# An antibody Fv on the RWD domain of an Entamoeba protein

## The target and its site

The target was an RWD domain-containing protein from Entamoeba. RWD domains are small folds of helices and strands that often serve as protein-interaction modules.

Target sequence: MSVKKPRFAVLLEDCENGQHGNLTFVSYFLQNEDDTSLSNWNGEFLFKDGSSLSFTVKCPEQYPAEVPEVTFKKVPRCTSKIQFNRNTISPVCQICKDWLNIDYNKRNLDALFTLIHDNLK

The binder was an antibody Fv, a VH paired with a VL, each numbered sequentially along its own chain.

Starting binder: VH: QVQLVQSGAEMKKPGASVKVSCKASGYTSLYNDIHWVRQAPGQGLEWMGWIFLMRGTANYAQKFQDWVTMTRDTSINTAYMELRLRSDDTAVYYCARDLGGIRGDGKRDWGQGTLVTVSS VL: DIQMTQSPSFLSASVGDRVTITCRASQGIIRYGAWYQQKPGKAPKLLIYAANRLQRGVPSRFGGSGSGTEFTLTISSLQPEDFATYYCQQYVGGSVTFGPGTKVEIK

Predicted starting complex, target first:
């Protein structure tokens, strides 16, 4: 029987993963390095042509049981698996459902950004 | 203002170990890495590894994997690098604070350096 | 393991000259390149991070550019205080590599 990771443990892994650049297509970090909640992030997707796409992340109190709120500065072109409320990814879209179907202890920001990236045009 | 203050110069023989300390003062976030970088006399910069302060997990350069140990004590804002010395390990050893992510791997705060001299 | 080169390894220049230093990596770099200035007996000083972003307090005559396997440091008008050794750095997959350095001296 696997024990569910507590929220803070997942967010610590997210800090470590963001700090070390495990994904080559995205960069993300805490908005305020003093924020002990570890819940508010800046990031950008990096494209081969040298362009980038900036976003913010808010991890809800129930993270990772609930999907993080991802808000883009500019709404990107994407597949139908991503839907937006204004500039924020709708929590009921298919990539959010796919992320919630990931094993609880493997849900993290890297996994979310991978799903988003796979659906950007 | 963040300052990284390192322990003083060391004279050692091959086969001994050295433990260099790096104390942060001013402001220190635990959600960053302390890197250790050395520079042999007249040579360039050589990365040895980093330690992630919050978790205490380290990643070592392959060359140093069996020779270096990086630790920290968050209660006194101090990182440590311990190296089992060989005759060619004479160098200045620096600690540096890195804030990753979009800011790049930019090391904005550097310690003053610690000269470790290895002589037989 | 990423291998880095810098060109030139040595540069003799006059005050007022435009200086360009190039760093090449064996693998692609995705905005994680940095540039440092080091003077004798001193720790390195960060100039440029994320390939093209100027560190606070660094004069605007310094600039960075590049992506992929190549990035450059440019000094638009060399000043007396700019005579130093310059190192590039990249960070990919949790590992750091420094270039071998470029020494800039007064002609």
């Amino acid at each position: 029987m696997s024990v569910k990771k507590p929220r803070f443990a997942v967010l610590l892994e997210d800090c470590e993963n963001g700090q070390h650049g495990n994904l080559t297509f995205v960069s993300y970090f805490l908005q305020n390095e003093d924020d002990t909640s570890l819940s508010n992030w800046n990031g950008e997707f990096l494209f081969k042509d040298g362009s980038s796409l900036s976003f913010t992340v808010k991890c809800p109190e129930q993270y990772p049981a609930e999907v993080p709120e991802v808000t883009f500065k500019k709404v990107p072109r994407c597949t139908s698996k991503i839907q937006f409320n204004r500039n924020t990814i709708s929590p009921v879209c298919q990539i959010c459902k796919d992320w919630l179907n990931i094993d609880y202890n493997k849900r993290n920001l890297d996994a979310l950004f991978t799903l988003i990236h796979d659906n950007l045009k | 203002q963040v300052q990284l203050v390192q322990s003083g110069a060391e004279m050692k023989k091959p086969g001994a170990s050295v433990k260099v300390s790096c104390k942060a003062s001013g402001y220190t976030s635990l959600y960053n890495d302390i890197h250790w970088v050395r520079q042999a006399p007249g040579q360039g910069l050589e990365w040895m590894g980093w330690i992630f302060l919050m978790r205490g997990t380290a990643n070592y350069a392959q060359k140093f994997q069996d020779w270096v140990t990086m630790t920290r004590d968050t209660s006194i804002n101090t990182a440590y690098m311990e190296l089992r010395l060989r005759s060619d390990d004479t160098a200045v050893y620096y600690c540096a604070r890195d804030l990753g992510g979009i800011r790049g791997d930019g090391k904005r705060d550097w310690g003053q350096g610690t000269l470790v001299t290895v002589s037989s | 393991d990423i291998q880095m080169t810098q060109s030139p390894s040595f540069l003799s220049a006059s005050v007022g000259d435009r200086v360009t230093i190039t760093c090449r990596a064996s693998q692609g770099i995705i905005r994680y390149g940095a540039w440092y200035q080091q003077k004798p007996g001193k720790a390195p000083k960060l100039l440029i991070y994320a390939a093209n972003r100027l560190q606070r307090g660094v004069p605007s005559r310094f600039g960075g550019s590049g992506s992929g396997t190549e990035f450059t440091l440019t000094i638009s008008s060399l000043q007396p205080e700019d005579f130093a050794t310059y190192y590039c750095q990249q960070y990919v997959g949790g590992s750091v590599t420094f270039g071998p350095g470029t020494k800039v001296e007064i002609k």

No experiment stands behind what follows: the structures were modelled, and every verdict on binding was computed from the predicted interface.

The site had three parts. A target helix ran from F8 to H20, greasy at F8 and L12 and acidic at E16. Beside it lay strands carrying V26 to L30, E44 to F47 and G50 to S52. An acidic loop held E33 and D34.

In the starting model, VH covered the helix and the acidic loop. Y27 and S29 met E33 and D34, Y31 sat on L12, L30 and L38, W50 and F52 lay against H20, and R55 paired with E16. VL took the strands, with R31 on L46 and G50, and R53 paired with E44.

## CDR-H1 and CDR-H2 over the helix and acidic loop

Relative to the working design, VH T to P at position 57 seemed to disfavor complex formation in the prediction, so the mutation was dropped. T57 sits in CDR-H2 and made only marginal contact with the target's E16. The model gave no trustworthy position for P57, and so slight a contact does not explain the loss.

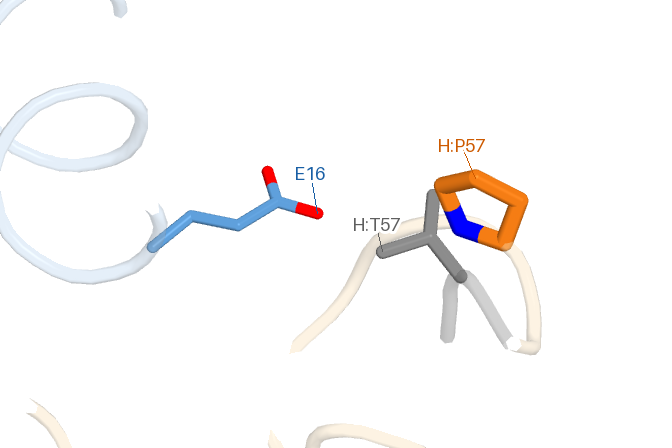
VH T57P laid onto the earlier design's pose near target E16, with the old side chain in gray, the new one in orange and the target in blue. In every panel, a dashed line is a polar contact in that particular model; the discussion ignores those that don't recur across predictions.

The next mutant paired VH Y to Q at position 27 with VL Y to D at position 32, and together they were predicted to reduce binding. The working design stayed as it was. In CDR-H1, Y27 had packed against target E33 and D34 and hydrogen-bonded to D34; VL Y32 had no steady partner. Neither new residue was placed reliably. Losing the aromatic ring of Y27 may have mattered, but the pair was not separated.

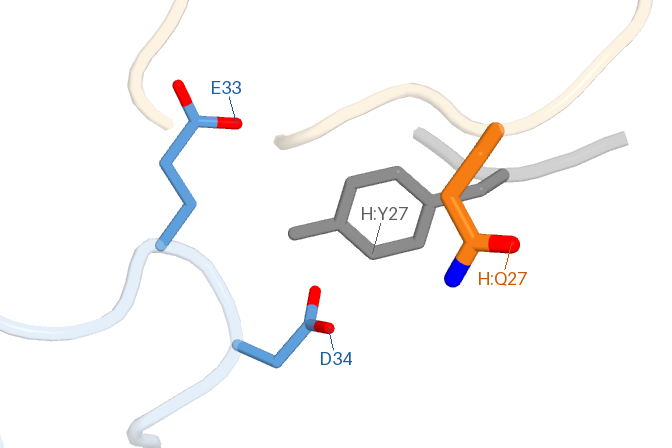
VH Y27Q beside target E33 and D34.

From what the model says, VH Y to D at position 27 together with VH F to D at position 52 likely diminished binding, and by a wide margin. Neither was kept. Y27 faced E33 and D34, while F52, in CDR-H2, packed on E16 and H20. The new contacts could not be read with confidence, but both mutations brought negative charge to acidic parts of the target, so repulsion is a reasonable inference.

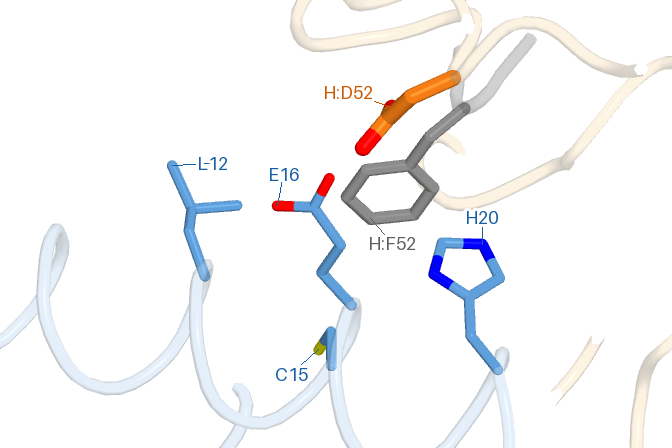
VH F52D laid onto the earlier design's pose, near target L12, C15, E16 and H20.

When VH W to F at position 50 and VH T to A at position 57 were introduced, the predicted complex with the target was much weaker, and the working design was retained. W50 had packed on target H20, and T57 had grazed E16. F50 is still aromatic but smaller, which may have left H20 less well covered. With neither new residue confidently placed, that remains a guess, and the two effects cannot be divided.

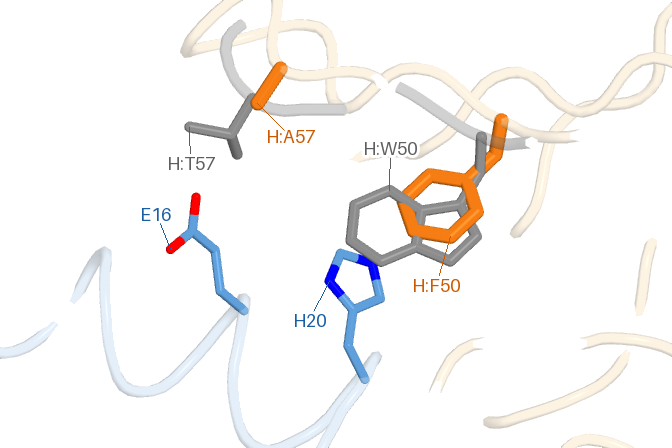
VH W50F and T57A near target E16 and H20.

VH N to R at position 32 likely favored complex formation, with a large predicted gain, and this mutant became the working design. N32, in CDR-H1, had made only slight contact with target Q19. R32 instead packed on E33 and formed a salt bridge with it. Placing positive charge against an acidic residue probably accounts for much of the gain, and here no second mutation clouds the reading. VH R103 also gained contact with F29, and VL Y32 with T24.

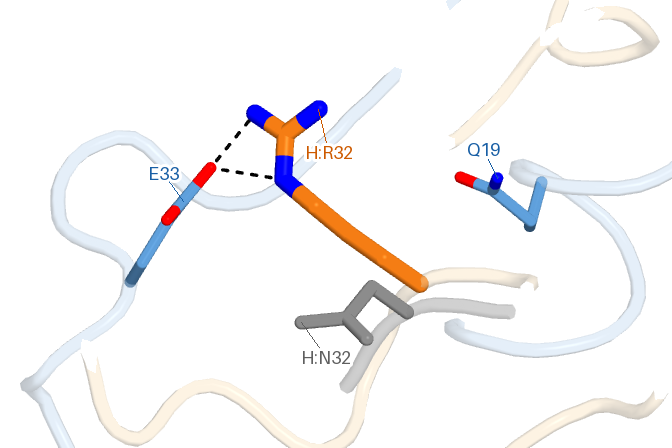
VH N32R near target Q19 and E33.

## VL over H20 and T24

With VL I to T at position 30 and VL Y to L at position 91 applied, binding to the target was presumably enhanced, and both mutations were carried forward. In CDR-L1, T30 kept the packing on target T24 that I30 had made. In CDR-L3, Y91 had lacked a steady partner, whereas L91 packed on H20. That new contact may have helped, though the mutations were never tested apart. VL R31 also picked up a side-chain hydrogen bond to the backbone of F47.

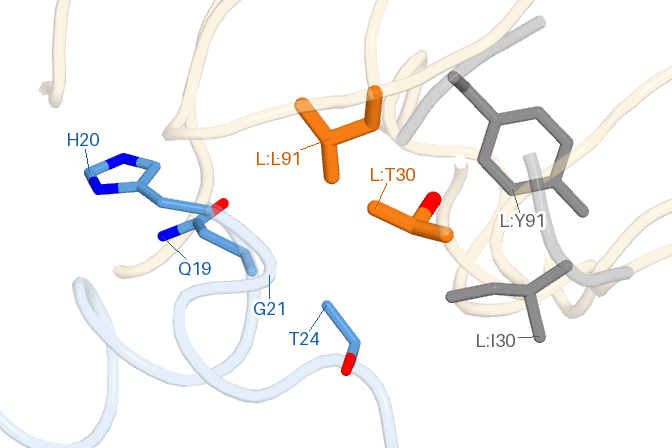
VL I30T and Y91L near target Q19, H20, G21 and T24.

## CDR-H2 on the helix

Relative to the new working design, VH F to L at position 52 with VH R to Y at position 55 seemed to disfavor complex formation strongly, by prediction, and the pair was set aside. F52 and R55 both packed on target L12 and E16, and R55 also held a salt bridge with E16. Tyrosine is uncharged and cannot replace that salt bridge, a likely part of the loss. The mutant's own contacts were not modelled confidently, and L52 may have contributed.

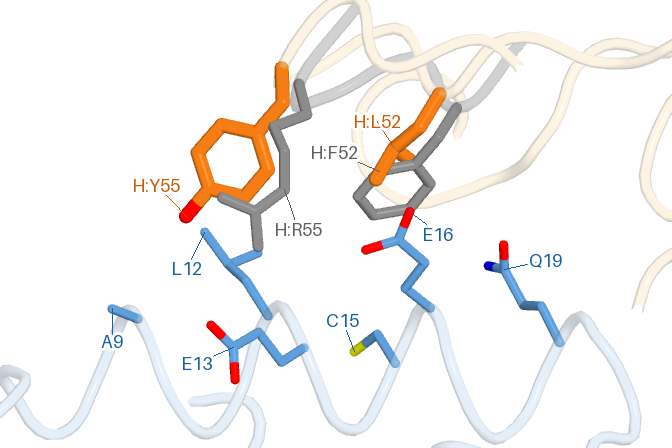
VH F52L and R55Y near target A9, L12, E13, C15, E16 and Q19.

## VL on the strands, VH on the acidic loop

In this binder, VL R to Q at position 31 and VL G to E at position 94 were predicted to reduce binding, so the design carried forward did not change. R31 had packed on target L46, F47 and K48 and hydrogen-bonded to the backbone of F47; the shorter, uncharged Q31 only grazed those residues. G94 had paired backbone to backbone with H20, while E94 merely packed there. Either loss could be responsible.

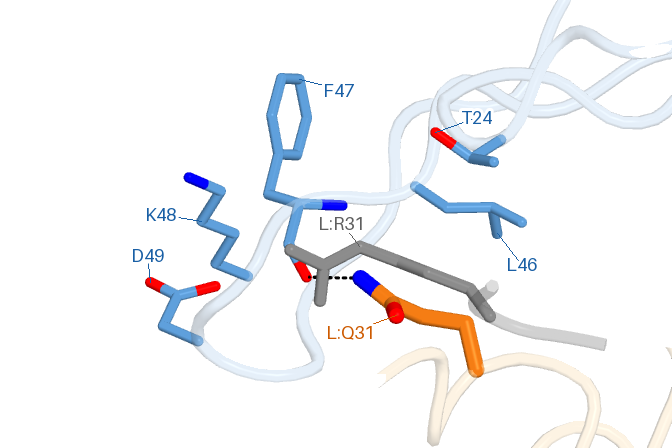
VL R31Q near target T24, L46, F47, K48 and D49.

From what the model says, VH Y to L at position 27 and VL R to Y at position 53 likely diminished binding, and neither entered the working design. L27 still packed on target D34, and reached T36, but leucine has no polar group to replace tyrosine's hydrogen bond to D34. In CDR-L2, R53 had bridged to E44 and hydrogen-bonded to S52; Y53 kept only a hydrogen bond to the backbone of S51. VH R32 also lost its packing on E33. The contacts implicate both positions without ranking them.

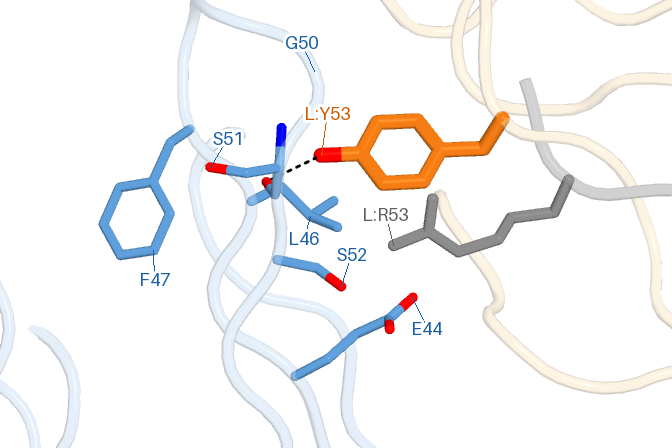
VL R53Y near target E44, L46, F47, G50, S51 and S52.

When VL Y to T at position 32 and VL G to T at position 94 were introduced, the complex with the target was weaker in the prediction, and the mutant was not adopted. Y32 had by now settled on target G21 and L46, with side-chain hydrogen bonds to the backbone of L23 and V26. The small T32 had no steady contact, probably because it lacks the ring's surface. T94 packed on H20 but lost the backbone pairing made by G94, so the blame is shared.

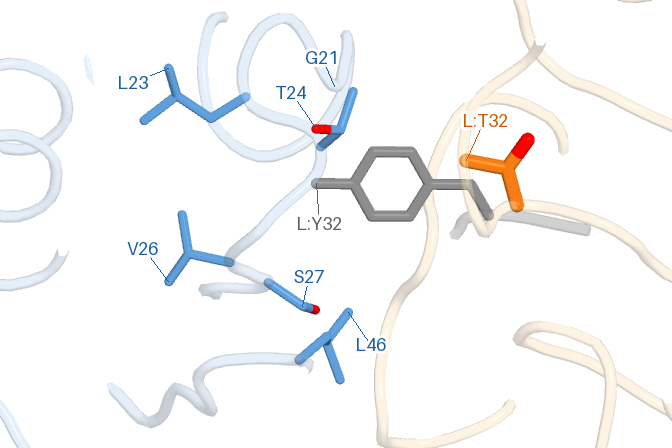
VL Y32T near target G21, L23, T24, V26, S27 and L46.

## The aromatic positions of VH and VL

VH W to L at position 50 and VL Y to F at position 32 likely left complex formation about unaffected, according to the prediction, and the working design was not replaced. L50 still packed on target H20. F32 gave up the hydrogen bonds to L23 and V26 but kept an aromatic ring against G21 and L46 and touched T24, V26 and S27 as well. Retained packing may explain the even result, although opposing effects could also have cancelled.

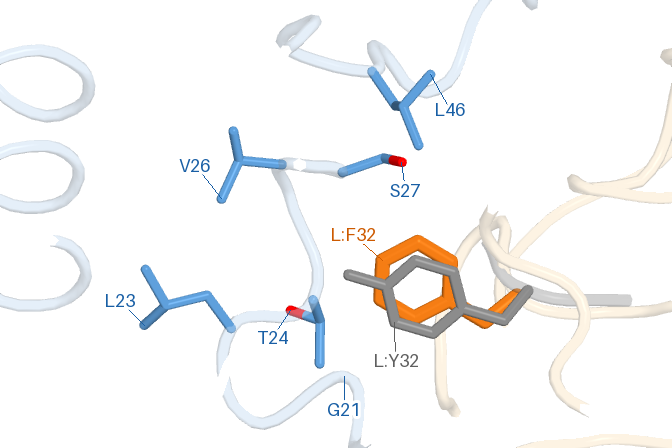
VL Y32F near target G21, L23, T24, V26, S27 and L46.

With VH Y to F at position 31 and VL R to F at position 31 applied, binding to the target was presumably reduced, and the earlier residues stayed. VH F31 kept its backbone hydrogen bond to target Q19 and its packing on F8, L12 and L38, but lost C15 and L30. VL F31 kept only L46, without the hydrogen bond to F47. The whole pose shifted, and VH S29 and R32 lost their packing on E33. An uncharged ring could not do the polar work of VL R31, but the shift prevents a clean assignment.

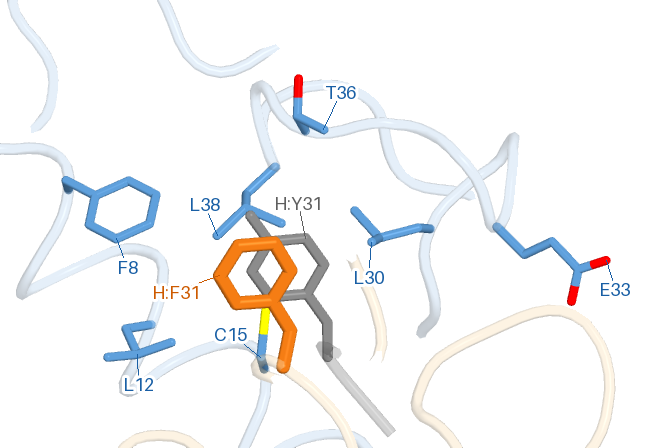
VH Y31F near target F8, L12, C15, L30, E33, T36 and L38.

Relative to the working design, VH Y to L at position 27 with VL T to R at position 30 seemed, in the prediction, to disfavor complex formation, and the mutant went no further. L27 packed on target D34 without the hydrogen bond that Y27 had made, and that lost polar contact is a plausible cause. VL R30 still packed on T24, as T30 had. Contacts from VH I102 to Q19 and from VL N52 to G50 also disappeared.

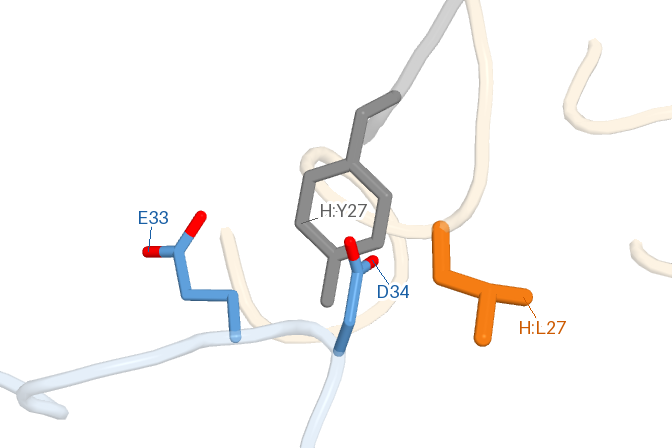
VH Y27L near target E33 and D34, with the old binder laid onto the new pose.

VL Y to F at position 32, now joined by VL G to K at position 93, was predicted to boost binding in this binder, and the mutant became the working design. F32 kept the packing on target G21 and L46 while losing both hydrogen bonds of Y32. In CDR-L3, G93 had only brushed H20; K93 placed a side-chain hydrogen bond on the backbone of N22. That added polar contact may have supplied the gain, but K93 was not tried alone.

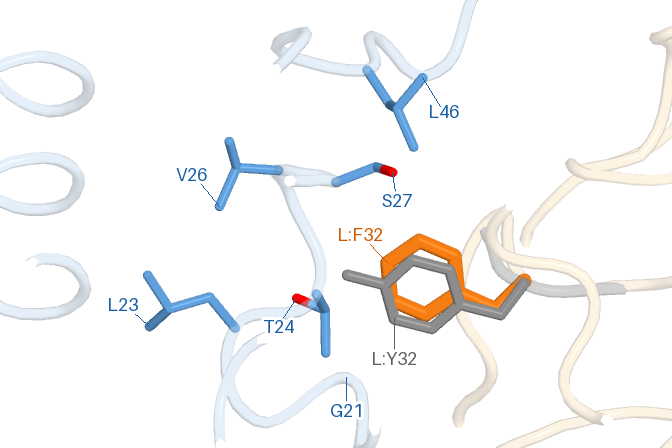
VL Y32F near target G21, L23, T24, V26, S27 and L46.

## The final design

That mutant was the best of the run, with binding predicted to be far stronger than the starting design's. It carried VH N32R and VL I30T, Y32F, Y91L and G93K.

Final binder: VH: QVQLVQSGAEMKKPGASVKVSCKASGYTSLYRDIHWVRQAPGQGLEWMGWIFLMRGTANYAQKFQDWVTMTRDTSINTAYMELRLRSDDTAVYYCARDLGGIRGDGKRDWGQGTLVTVSS VL: DIQMTQSPSFLSASVGDRVTITCRASQGITRFGAWYQQKPGKAPKLLIYAANRLQRGVPSRFGGSGSGTEFTLTISSLQPEDFATYYCQQLVKGSVTFGPGTKVEIK

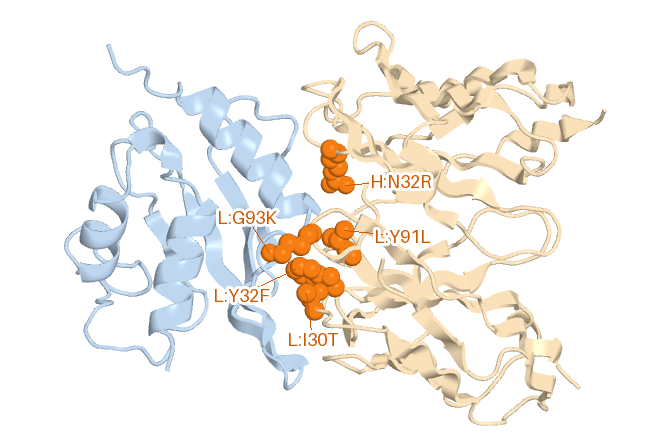
The whole final complex, with the target in pale blue, the binder in pale orange and the side chains that differ from the start shown as orange spheres.

## What this target wants from a binder

The predictions favor positive charge against the target's acidic residues. The clearest case is VH R32 on E33, the one gain that came from a single mutation. In the final model, VH R97 and R103 also bridged to E33, VH R55 to E16 and VL R53 to E44. Replacing R55 or R53 accompanied a predicted loss, though always alongside another mutation.

At VH 27 they favor tyrosine, which can both pack on D34 and hydrogen-bond to it. Glutamine, aspartate and leucine all came out worse, each in a pair. VH Y31 and F52 cover the greasy face around L12, and no replacement tried there helped. VH W50 is less settled: phenylalanine appeared in a much weaker pair, leucine in a neutral one.

On VL, an aromatic ring at position 32 suits G21 and L46, and its hydroxyl seems dispensable. R31 is best left long and charged, to reach the backbone of the strands. Leucine at 91 and lysine at 93 look useful, with the doubt that comes from paired mutations. G94 is worth keeping for its backbone pairing with H20.

What to avoid, on these predictions, is acidic side chains facing E16, E33 or D34, small residues at VL 32, and proline at VH 57, whose cost the contacts leave unexplained.